The target is a phosphotransferase from Desulfovibrionaceae.

Target sequence: MNELEKKLAELNKRYAADLGGRVGSLEEFLAAYASKGCEDSLEKLYKGAHALAGSARTFGLPDVSVVAKELELAARDKKDAKYLYEKLMLLKNLITS

Starting antibody Fv, with heavy (HC) and light (LC) chains each numbered sequentially: VH: QVQLQQPGTDLVKPGASVKLSCKASGYTITKYAMHWVKQRPGQGLEWIGNIYAKYDSINQNEKFKNKATLTVDKSSSTAYMHLSSLTSEDSAVYYCAIDGESLDYWGQGTTLTVSS VL: DIVMTQSQKFMSTSVGDRVSVTCKASQNIRSNVAWYQQKPGQSPKALIYSASTRHSGVPDRFTGSGSGTDFTLTISDVQSEDLTEYFCEQYYSLPLTFGGGTKLEIK

Structure prediction before any mutation:
């Protein structure tokens, strides 16, 4: 393994370790939107899901990237809270298995 | 400038109904969910429910499902809470509020007195 | 329903002191906690959201901390206008629920 490949593997490991916190932040934004109706929280959910979809593809987690993209589009399209929670639960299941 | 205007007091008899109003100004009433909160003297705050007129969405605390009905009249920019079958337990200050991560505006509250 | 418990109904403090108001959630609510100040005869005023983020215009002597189930509102350099009542609130799950309140009094 050359030095570049070693650095990339280390970055992937750190990214995977941070996934719980990143998905947890999405849960916090969704819960705030669903409970208080705050548009800023929906915007944060959208932006956070967008960032997760992109980075998960880059770091070799395509299943996470696909579900994050579905959540992003659902937030953009302002789907109801039940639909948004279904997508979030799929993300949580992916990162805990 | 965002304002939520509520009548200061209302006096009603047991068994009657009342419709409390919350007039919104300084923003479009459909932009934020309108929350209703009950506060009895010397007691904490109780969330009654909210109405998000943009999505035609109502969420209500189960404790109040047979007591309170939430509506919005978009043309008058006024939210309403209808309280039915009033008892002394309904005597409280009732607030309307739009609160969240970037905005926090509360009406001054309506003091409802249900006198026997 | 998620129960928010403020175990101290009253706390004594002095102007210039540091005081901490605590709030416990009956389950993990992550950081979905807000703090409110309420003066007698007035509506609540939001201080903190997301456990630690101050609302605009709130003095930096008000600090929120905690995650999960244990949350704290700390007031440094207490001012006379701070001697009033404080409520926590969870917004992780409906129904929204509030703590019972903590009233700060002069020592």
């Amino acid at each position: 393994m050359n030095e570049l490949e070693k650095k990339l593997a280390e970055l992937n490991k750190r990214y995977a370790a941070d996934l719980g916190g990143r998905v947890g932040s999405l849960e916090e934004f969704l819960a705030a939107y669903a409970s208080k109706g705050c548009e800023d929280s929906l915007e944060k959910l959208y932006k956070g899901a967008h960032a997760l979809a992109g980075s998960a593809r880059t770091f070799g987690l395509p299943d996470v990237s696909v579900v994050a993209k579905e959540l992003e589009l659902a937030a953009r399209d302002k789907k109801d809270a039940k639909y948004l929670y279904e997508k979030l639960m799929l993300l949580k299941n992916l990162i805990t298995s | 400038q965002v304002q939520l205007q509520q009548p200061g007091t209302d006096l009603v008899k047991p068994g009657a109904s009342v419709k409390l109003s919350c007039k919104a100004s300084g923003y479009t009433i459909t932009k934020y969910a309108m929350h209703w909160v009950k506060q009895r003297p010397g007691q904490g705050l109780e969330w009654i429910g909210n109405i998000y007129a943009k999505y035609d969405s109502i969420n209500q605390n189960e404790k109040f499902k047979n007591k309170a009905t939430l509506t919005v009249d978009k043309s008058s920019s006024t939210a309403y809470m209808h309280l039915s079958s009033l008892t002394s337990e309904d005597s409280a200050v009732y607030y309307c509020a739009i609160d969240g991560e970037s905005l926090d505006y509360w009406g001054q509250g309506t003091t409802l007195t249900v006198s026997s | 329903d998620i129960v928010m418990t403020q175990s101290q109904k009253f706390m004594s403090t002095s102007v210039g002191d540091r005081v901490s108001v605590t709030c416990k959630a009956s389950q993990n609510i992550r950081s979905n906690v807000a703090w409110y100040q309420q003066k007698p005869g007035q509506s609540p005023k939001a201080l903190i959201y997301s456990a630690s983020t101050r609302h605009s215009g709130v003095p930096d002597r008000f600090t929120g901390s905690g995650s999960g189930t244990d949350f704290t509102l700390t007031i440094s350099d207490v001012q006379s206008e701070d001697l009033t009542e404080y409520f926590c609130e969870q917004y992780y799950s409906l129904p929204l629920t509030f703590g019972g309140g903590t009233k700060l009094e002069i020592k």

All structures and changes in binding described here are computational predictions, and none is confirmed by measurement.

## Round 1

At first pass, HC Y52K + LC A34Y is predicted to help binding, and the variant becomes the parent sequence. In CDR-H2, HC Tyr52 hydrogen-bonds to target Glu39 and the Gly37 backbone, whereas lysine only grazes Tyr33 and Gly37. The salt bridge from HC Lys54 to Glu39 also disappears.

In CDR-L1, however, LC Tyr34 lies against target Lys36, which alanine scarcely reaches, and the backbones of HC Glu101 and Ser102 gain hydrogen bonds to target Asp40. An aromatic ring suits the hydrocarbon stem of a lysine, although neither substitution can be credited separately.

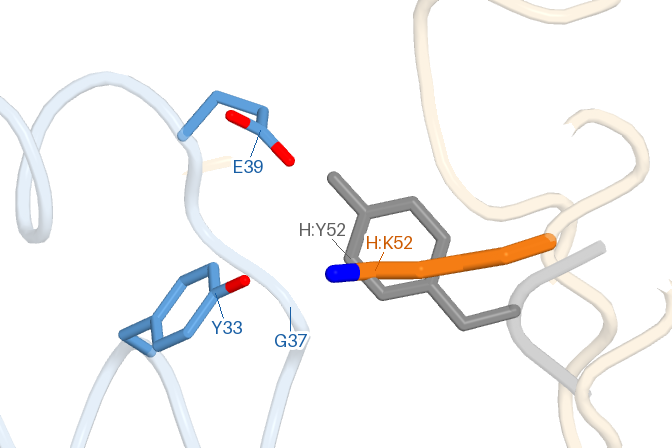
HC Y52K beside Tyr33, Gly37 and Glu39, with the old side chain gray, the new one orange and target residues blue. The close-ups each come from a single predicted structure, whose polar contacts are dashed; the text goes by what most predictions agree on, which may be fewer bonds.

## Round 2

The computed reading of HC D99T is a probable gain in affinity, and it joins the parent sequence. This CDR-H3 position exchanges a salt bridge with target Lys36 for a neutral hydrogen bond while keeping its packing there. The backbone bonds to target Asp40 are lost. Because LC Glu89 already pairs with Lys36, another carboxylate may cost more to strip of water than it repays.

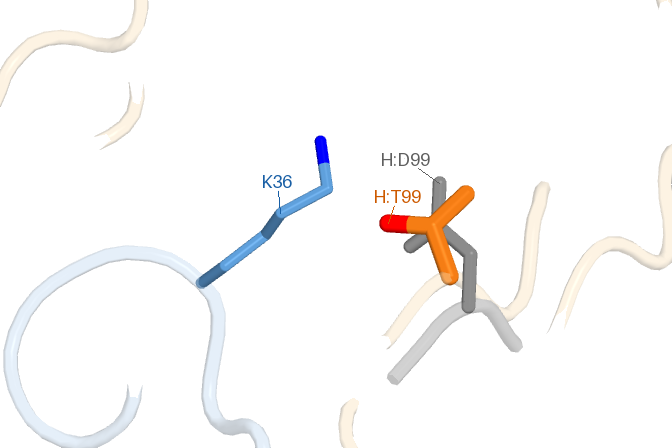
HC D99T beside target Lys36.

## Round 3

With HC H35D + LC L94I in place, the binder is predicted to hold the target more loosely, so the parent sequence stands. HC His35, in CDR-H1, rests on target Lys36 and hydrogen-bonds to its backbone. Aspartate substitutes a salt bridge, while HC Thr99 loses its packing on that lysine and LC Tyr36 its hydrogen bond. In CDR-L3, isoleucine meets target Ser35 much as leucine does. New contacts with target Glu39 and Ala34 do not compensate. Extra negative charge around Lys36 again appears unhelpful, though it is not tested alone here.

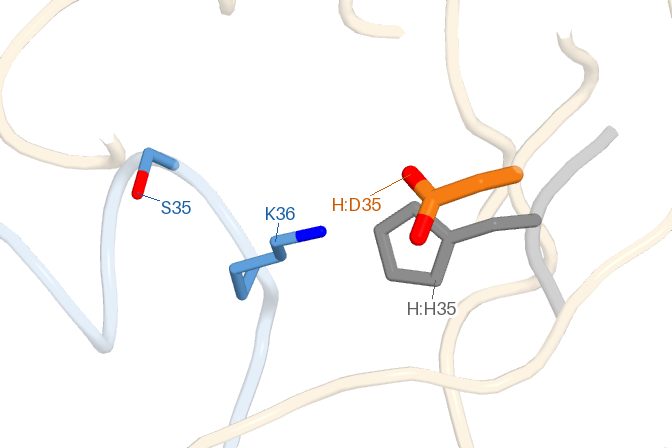
HC H35D beside target Ser35 and Lys36.

## Round 4

A first look at LC Y91H + L96Y suggests much weaker predicted binding, and the pair is dropped. In the parent's CDR-L3, LC Tyr91 covers target Ala32 and Lys36 and bonds through its backbone to Ser35, while LC Leu96 sits against Ser35 and Lys36. The variant docks differently, with LC His91 making no lasting contact and LC Tyr96 only brushing target Tyr33 and Asp80. Shrinking one side chain and enlarging the other may spoil the fit around the end of the target helix.

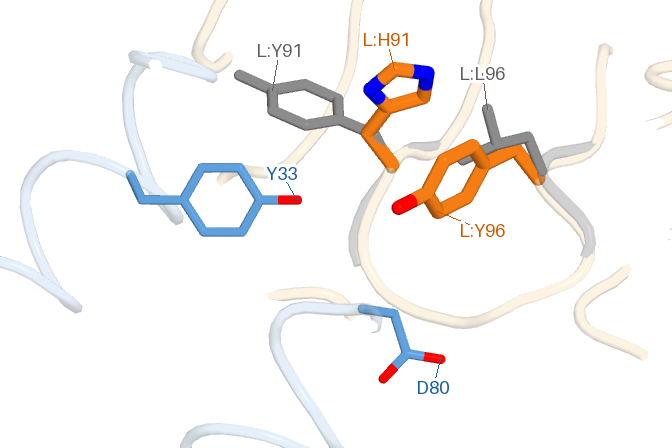
LC Y91H + L96Y near target Tyr33 and Asp80, with the old binder superposed on the new pose.

## Round 5

The modelled verdict on HC K54S + LC N32D is a large loss in affinity, leaving the parent sequence unchanged. No reliable binding arrangement emerges. Serine removes a CDR-H2 positive charge close to target Lys78, which should in principle relieve repulsion. LC Asn32, however, lies against target Glu28 and hydrogen-bonds to its backbone. Aspartate lacks the amide donor and brings like charges together, making it the likelier cause.

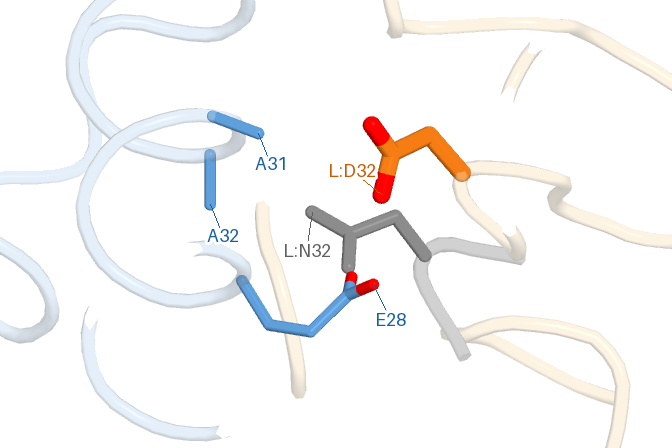
LC N32D beside target Glu28, Ala31 and Ala32.

## Round 6

Carrying LC N32D + L96V, the binder is expected to bind far more loosely, and the variant is set aside. The complex again has no dependable geometry. Valine shortens the side chain that reaches target Ser35 and Lys36, and aspartate once more replaces the amide facing Glu28. Its recurrence strengthens the suspicion that acid is unwelcome at LC position 32, without clearing valine.

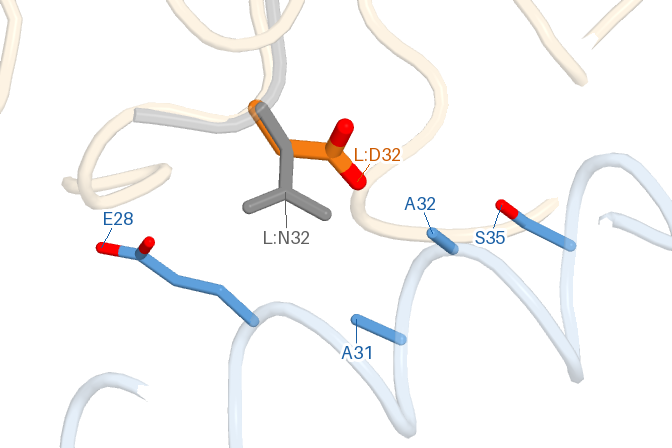
LC N32D near target Glu28, Ala31, Ala32 and Ser35, with the variant superposed on the earlier design's pose.

## Round 7

On initial assessment, LC Y91K severely hurts predicted binding and is not retained. This substitution alone leaves the binder without a credible docking position. It removes the ring covering target Ala32 and Lys36 and introduces a flexible cation where it could repel that lysine. Both effects may contribute.

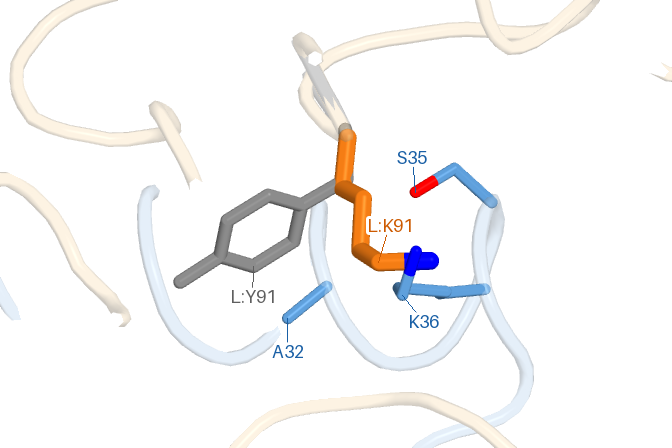
LC Y91K near target Ala32, Ser35 and Lys36, with the variant superposed on the earlier design's pose.

## Round 8

The prediction for HC K54Y + LC L96Y is a steep loss in affinity, so neither is kept. The placement of the binder becomes uncertain. HC Lys54 contributes only a like-charge approach to target Lys78, whereas LC Leu96 fits against Ser35 and Lys36. Tyrosine at LC position 96 also features in round 4, suggesting that its ring is too bulky, although a second substitution accompanies it each time.

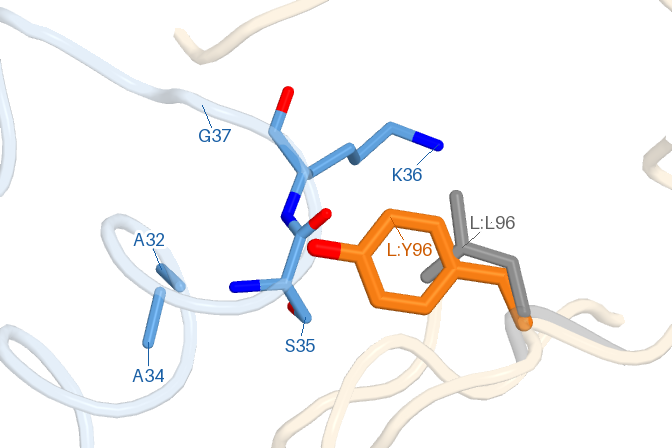
LC L96Y near target Ala32 and Ala34 through Gly37, with the variant superposed on the earlier design's pose.

## Round 9

Once HC T99E + E101D is introduced, the modelled binder grips more loosely, and the parent sequence is retained. HC Glu99 restores a salt bridge to target Lys36, the type of contact given up in round 2. The shorter HC Asp101 loses the salt bridge to target Lys44. It touches Cys38 and hydrogen-bonds to Ser41, but also sits near the like charge of Asp40. Redundant charge at one position and insufficient reach at the other could each explain the decline.

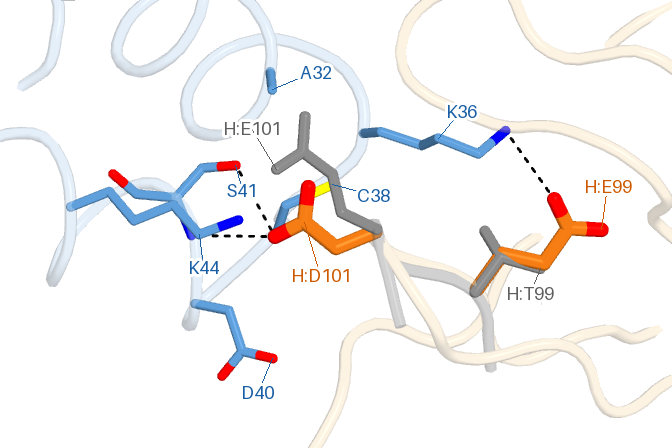
HC T99E + E101D among target Lys36, Cys38, Asp40, Ser41 and Lys44.

## Round 10

At first pass, LC Y91N + L94D appears to hurt predicted binding, and it goes no further. LC Asn91 preserves the backbone bond to target Ser35 and contact with Lys36, but leaves Ala32 uncovered. LC Asp94 hardly reaches Ser35, against which leucine rests. HC Glu101 gains packing against target Asp40 and Lys44, apparently too little to offset the nonpolar surface lost from CDR-L3.

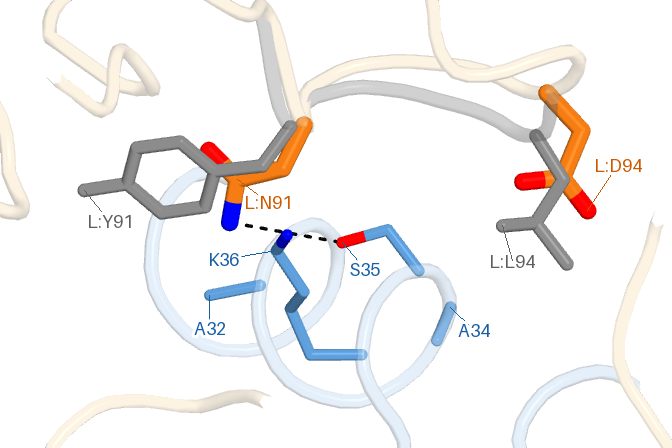
LC Y91N + L94D beside target Ala32, Ala34, Ser35 and Lys36.

## Round 11

The computed reading of LC L96R is a large loss in affinity, and leucine stays. No well-defined complex is obtained. Arginine puts a long, positively charged side chain where leucine meets target Ser35 and Lys36, so crowding and repulsion are both plausible. Here the sensitivity of LC position 96 shows without any accompanying change.

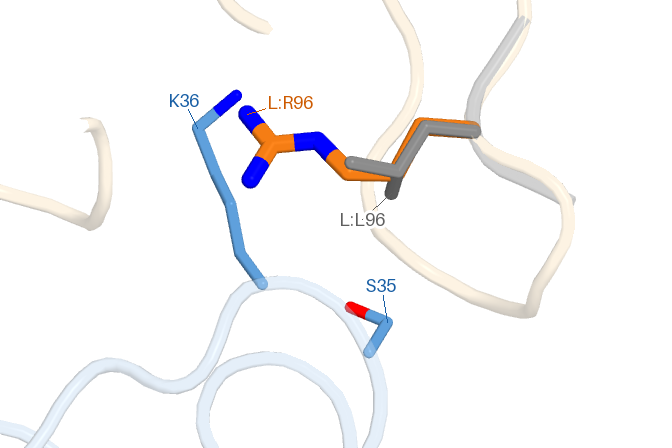
LC L96R near target Ser35 and Lys36, with the variant superposed on the earlier design's pose.

## Round 12

With HC T99M in place, the binder is predicted to bind about as before, and the parent keeps threonine. Methionine lies against target Lys36 without hydrogen-bonding to it. LC Tyr36 also loses its bond to that lysine, and LC Leu96 its contact with target Ser35. The tolerance suggests that neutral packing matters more at HC position 99 than the threonine hydroxyl does.

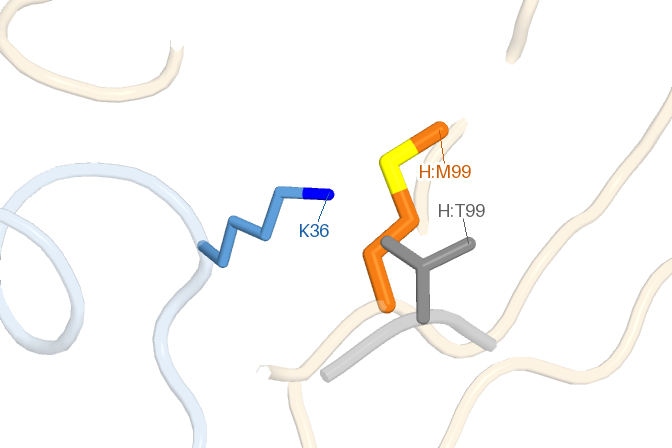
HC T99M beside target Lys36.

## Round 13

A first look at LC R30M + L94Y points to sharply weaker predicted binding, and the pair is discarded. The binder finds no convincing placement. In the parent's CDR-L1, LC Arg30 lies along target Gly24, Glu27 and Glu28 and forms salt bridges with the glutamates. Methionine cannot match this acidic stretch of helix, while tyrosine adds bulk beside target Ser35. The lost charge is a plausible cause, but the effects are not separated.

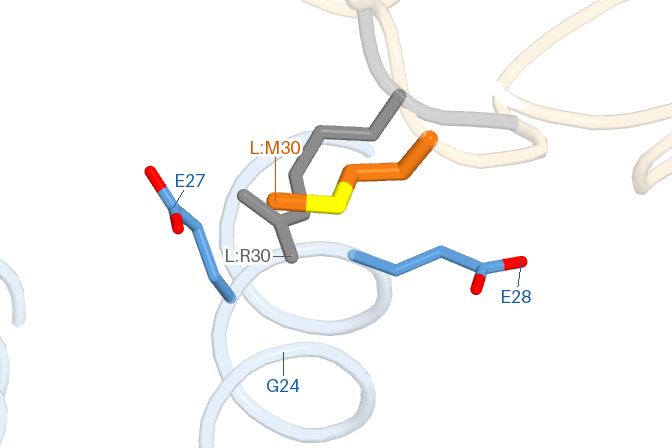
LC R30M beside target Gly24, Glu27 and Glu28.

## Round 14

The modelled verdict on HC Y32H + Y55R is a probable gain in affinity, and the variant becomes the parent sequence. In CDR-H1, HC Tyr32 has no persistent target contact, whereas histidine settles against Cys38 and Glu39 and hydrogen-bonds to the Glu39 backbone. In CDR-H2, HC Tyr55 only skims target Glu39 and Lys78, whereas arginine bonds to the Lys78 backbone.

HC Ala33 also gains a main-chain hydrogen bond with target Gly37, although LC Leu96 slips from Ser35. Together, the substitutions seem to turn underused positions into partners for exposed target backbone.

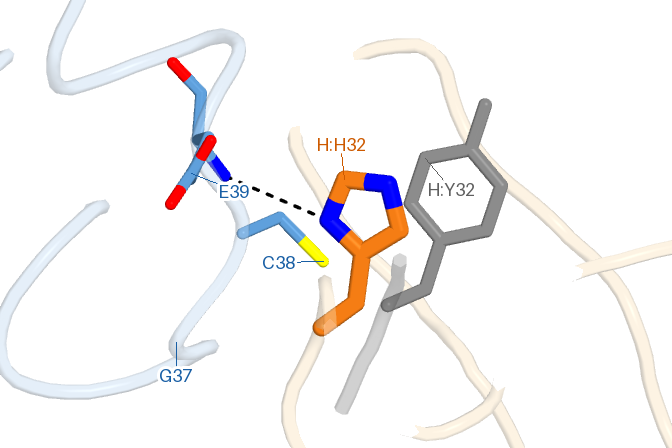
HC Y32H beside target Gly37, Cys38 and Glu39.

## Round 15

Carrying LC Y91N + L94F, the binder is expected to bind more loosely, so the parent sequence stands. LC Asn91 adds a hydrogen bond to target Ser35 but again gives up Ala32, while LC Phe94 keeps contact with Ser35. Other contacts appear, including a bond from LC Ser50 to target Lys44, yet HC His32 and Arg55 lose their bonds to the target backbone. A change in CDR-L3 may thus shift the seating of the heavy chain as well.

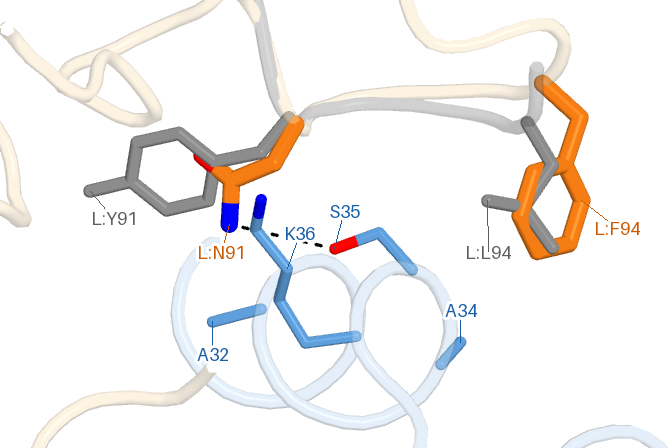
LC Y91N + L94F beside target Ala32, Ala34, Ser35 and Lys36.

## Round 16

On initial assessment, HC N50S + S102M seems neutral for predicted binding and is not adopted. In CDR-H2, serine loses the hydrogen bond that HC Asn50 makes to the target Ser35 backbone. In CDR-H3, methionine gives up a side-chain bond to target Asp40 but retains the main-chain one. The lost bonds may be worth little relative to bonds with water, unless the substitutions offset each other.

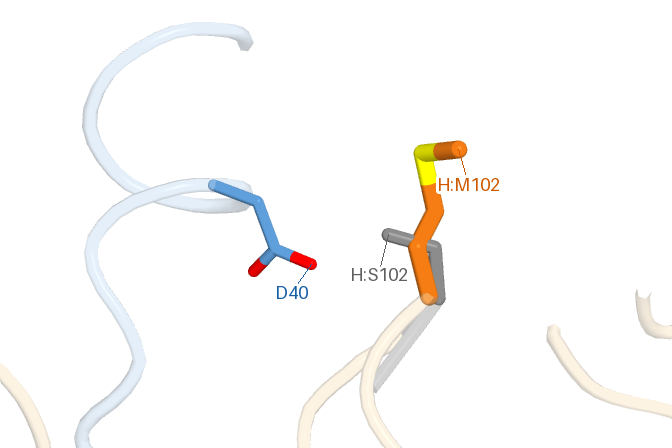
HC S102M beside target Asp40.

## Round 17

The prediction for LC L96I is probably no real difference in affinity, and the parent keeps leucine. Isoleucine rests against target Ser35, which leucine now only grazes, and the backbone of LC Ser31 gains a hydrogen bond to target Glu28. Preserving both size and nonpolar character appears sufficient here.

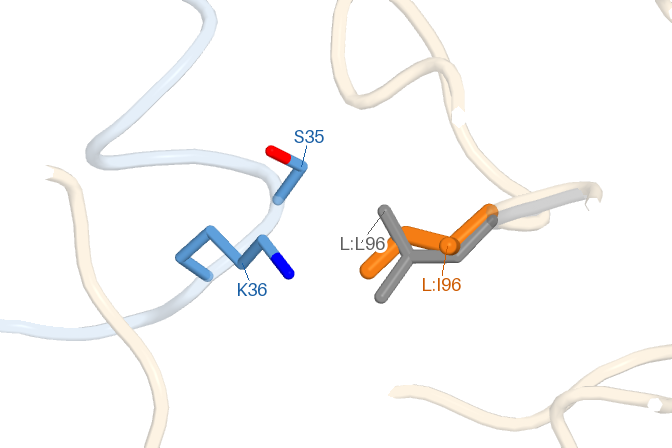
LC L96I beside target Ser35 and Lys36.

## Round 18

Once HC G100E + LC E89G is introduced, the modelled binder holds far more loosely, and the variant is rejected. Glycine in CDR-L3 removes the salt bridge from LC Glu89 to target Lys36. In CDR-H3, HC Glu100 reaches target Cys38 and Glu39, adding bonds to the Glu39 and Asp40 backbone, but brings its charge close to Asp40. HC His32 and Ala33 lose their hydrogen bonds to the target, and modest light-chain gains do not compensate. An uncompensated Lys36 and a disturbed CDR-H1 may both contribute.

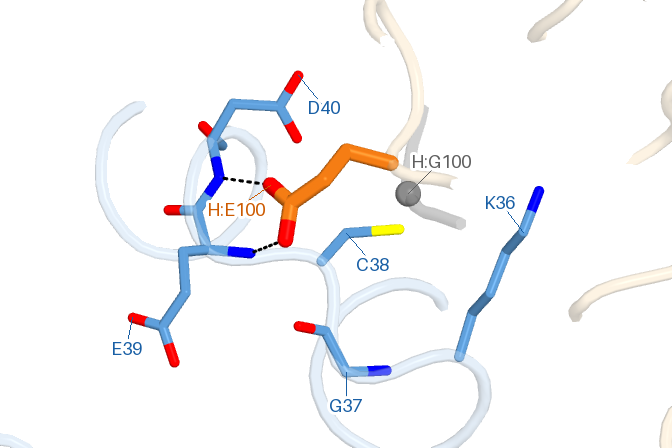
HC G100E beside target Lys36 through Asp40.

## What the target asks of a binder

The best design is the parent sequence from round 14, predicted to bind far better than the starting antibody. It carries HC Y32H + Y52K + Y55R + D99T and LC A34Y.

Final sequence: VH: QVQLQQPGTDLVKPGASVKLSCKASGYTITKHAMHWVKQRPGQGLEWIGNIKAKRDSINQNEKFKNKATLTVDKSSSTAYMHLSSLTSEDSAVYYCAITGESLDYWGQGTTLTVSS VL: DIVMTQSQKFMSTSVGDRVSVTCKASQNIRSNVYWYQQKPGQSPKALIYSASTRHSGVPDRFTGSGSGTDFTLTISDVQSEDLTEYFCEQYYSLPLTFGGGTKLEIK

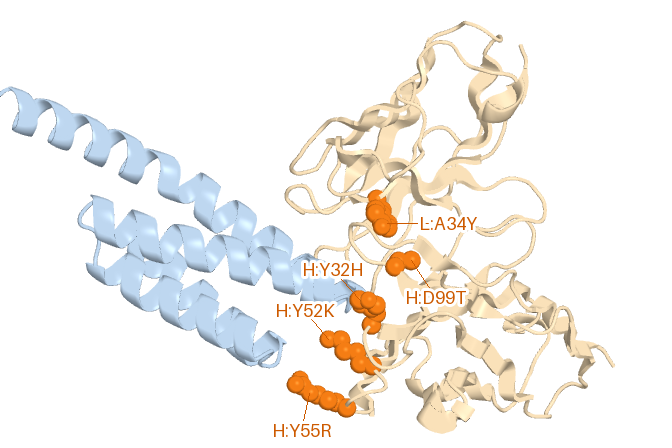
The final complex, with the target pale blue, the binder pale orange and side chains that differ from the start shown as orange spheres.

The predictions favor enclosing target Lys36 with a single acid, LC Glu89, and otherwise neutral partners. HC His35, LC Tyr34 and LC Tyr91 provide packing, framework LC Tyr36 provides a hydrogen bond, and HC position 99 accepts threonine or methionine. Beside target Ala32 and Ser35, they favor tyrosine at LC 91 and leucine or isoleucine at LC 96. Leucine remains the supported choice at LC 94, whose replacements are tested only in pairs.

At the acidic patch of target Glu27 and Glu28, the favored partners are a cation, LC Arg30, and neutral donors, LC Asn32 and Tyr92. Target Lys44 is matched by the reach of HC Glu101. Exposed backbone at target Gly37, Glu39 and Lys78 suits hydrogen bonding from HC Ala33, His32 and Arg55, respectively.

The predictions most directly disfavor lysine at LC 91, arginine at LC 96 and aspartate at HC 99. Paired substitutions also caution against other added acids near target Lys36, Glu28 or Asp40, an aromatic ring at LC 96, and removal of the charge at LC 30 or LC 89.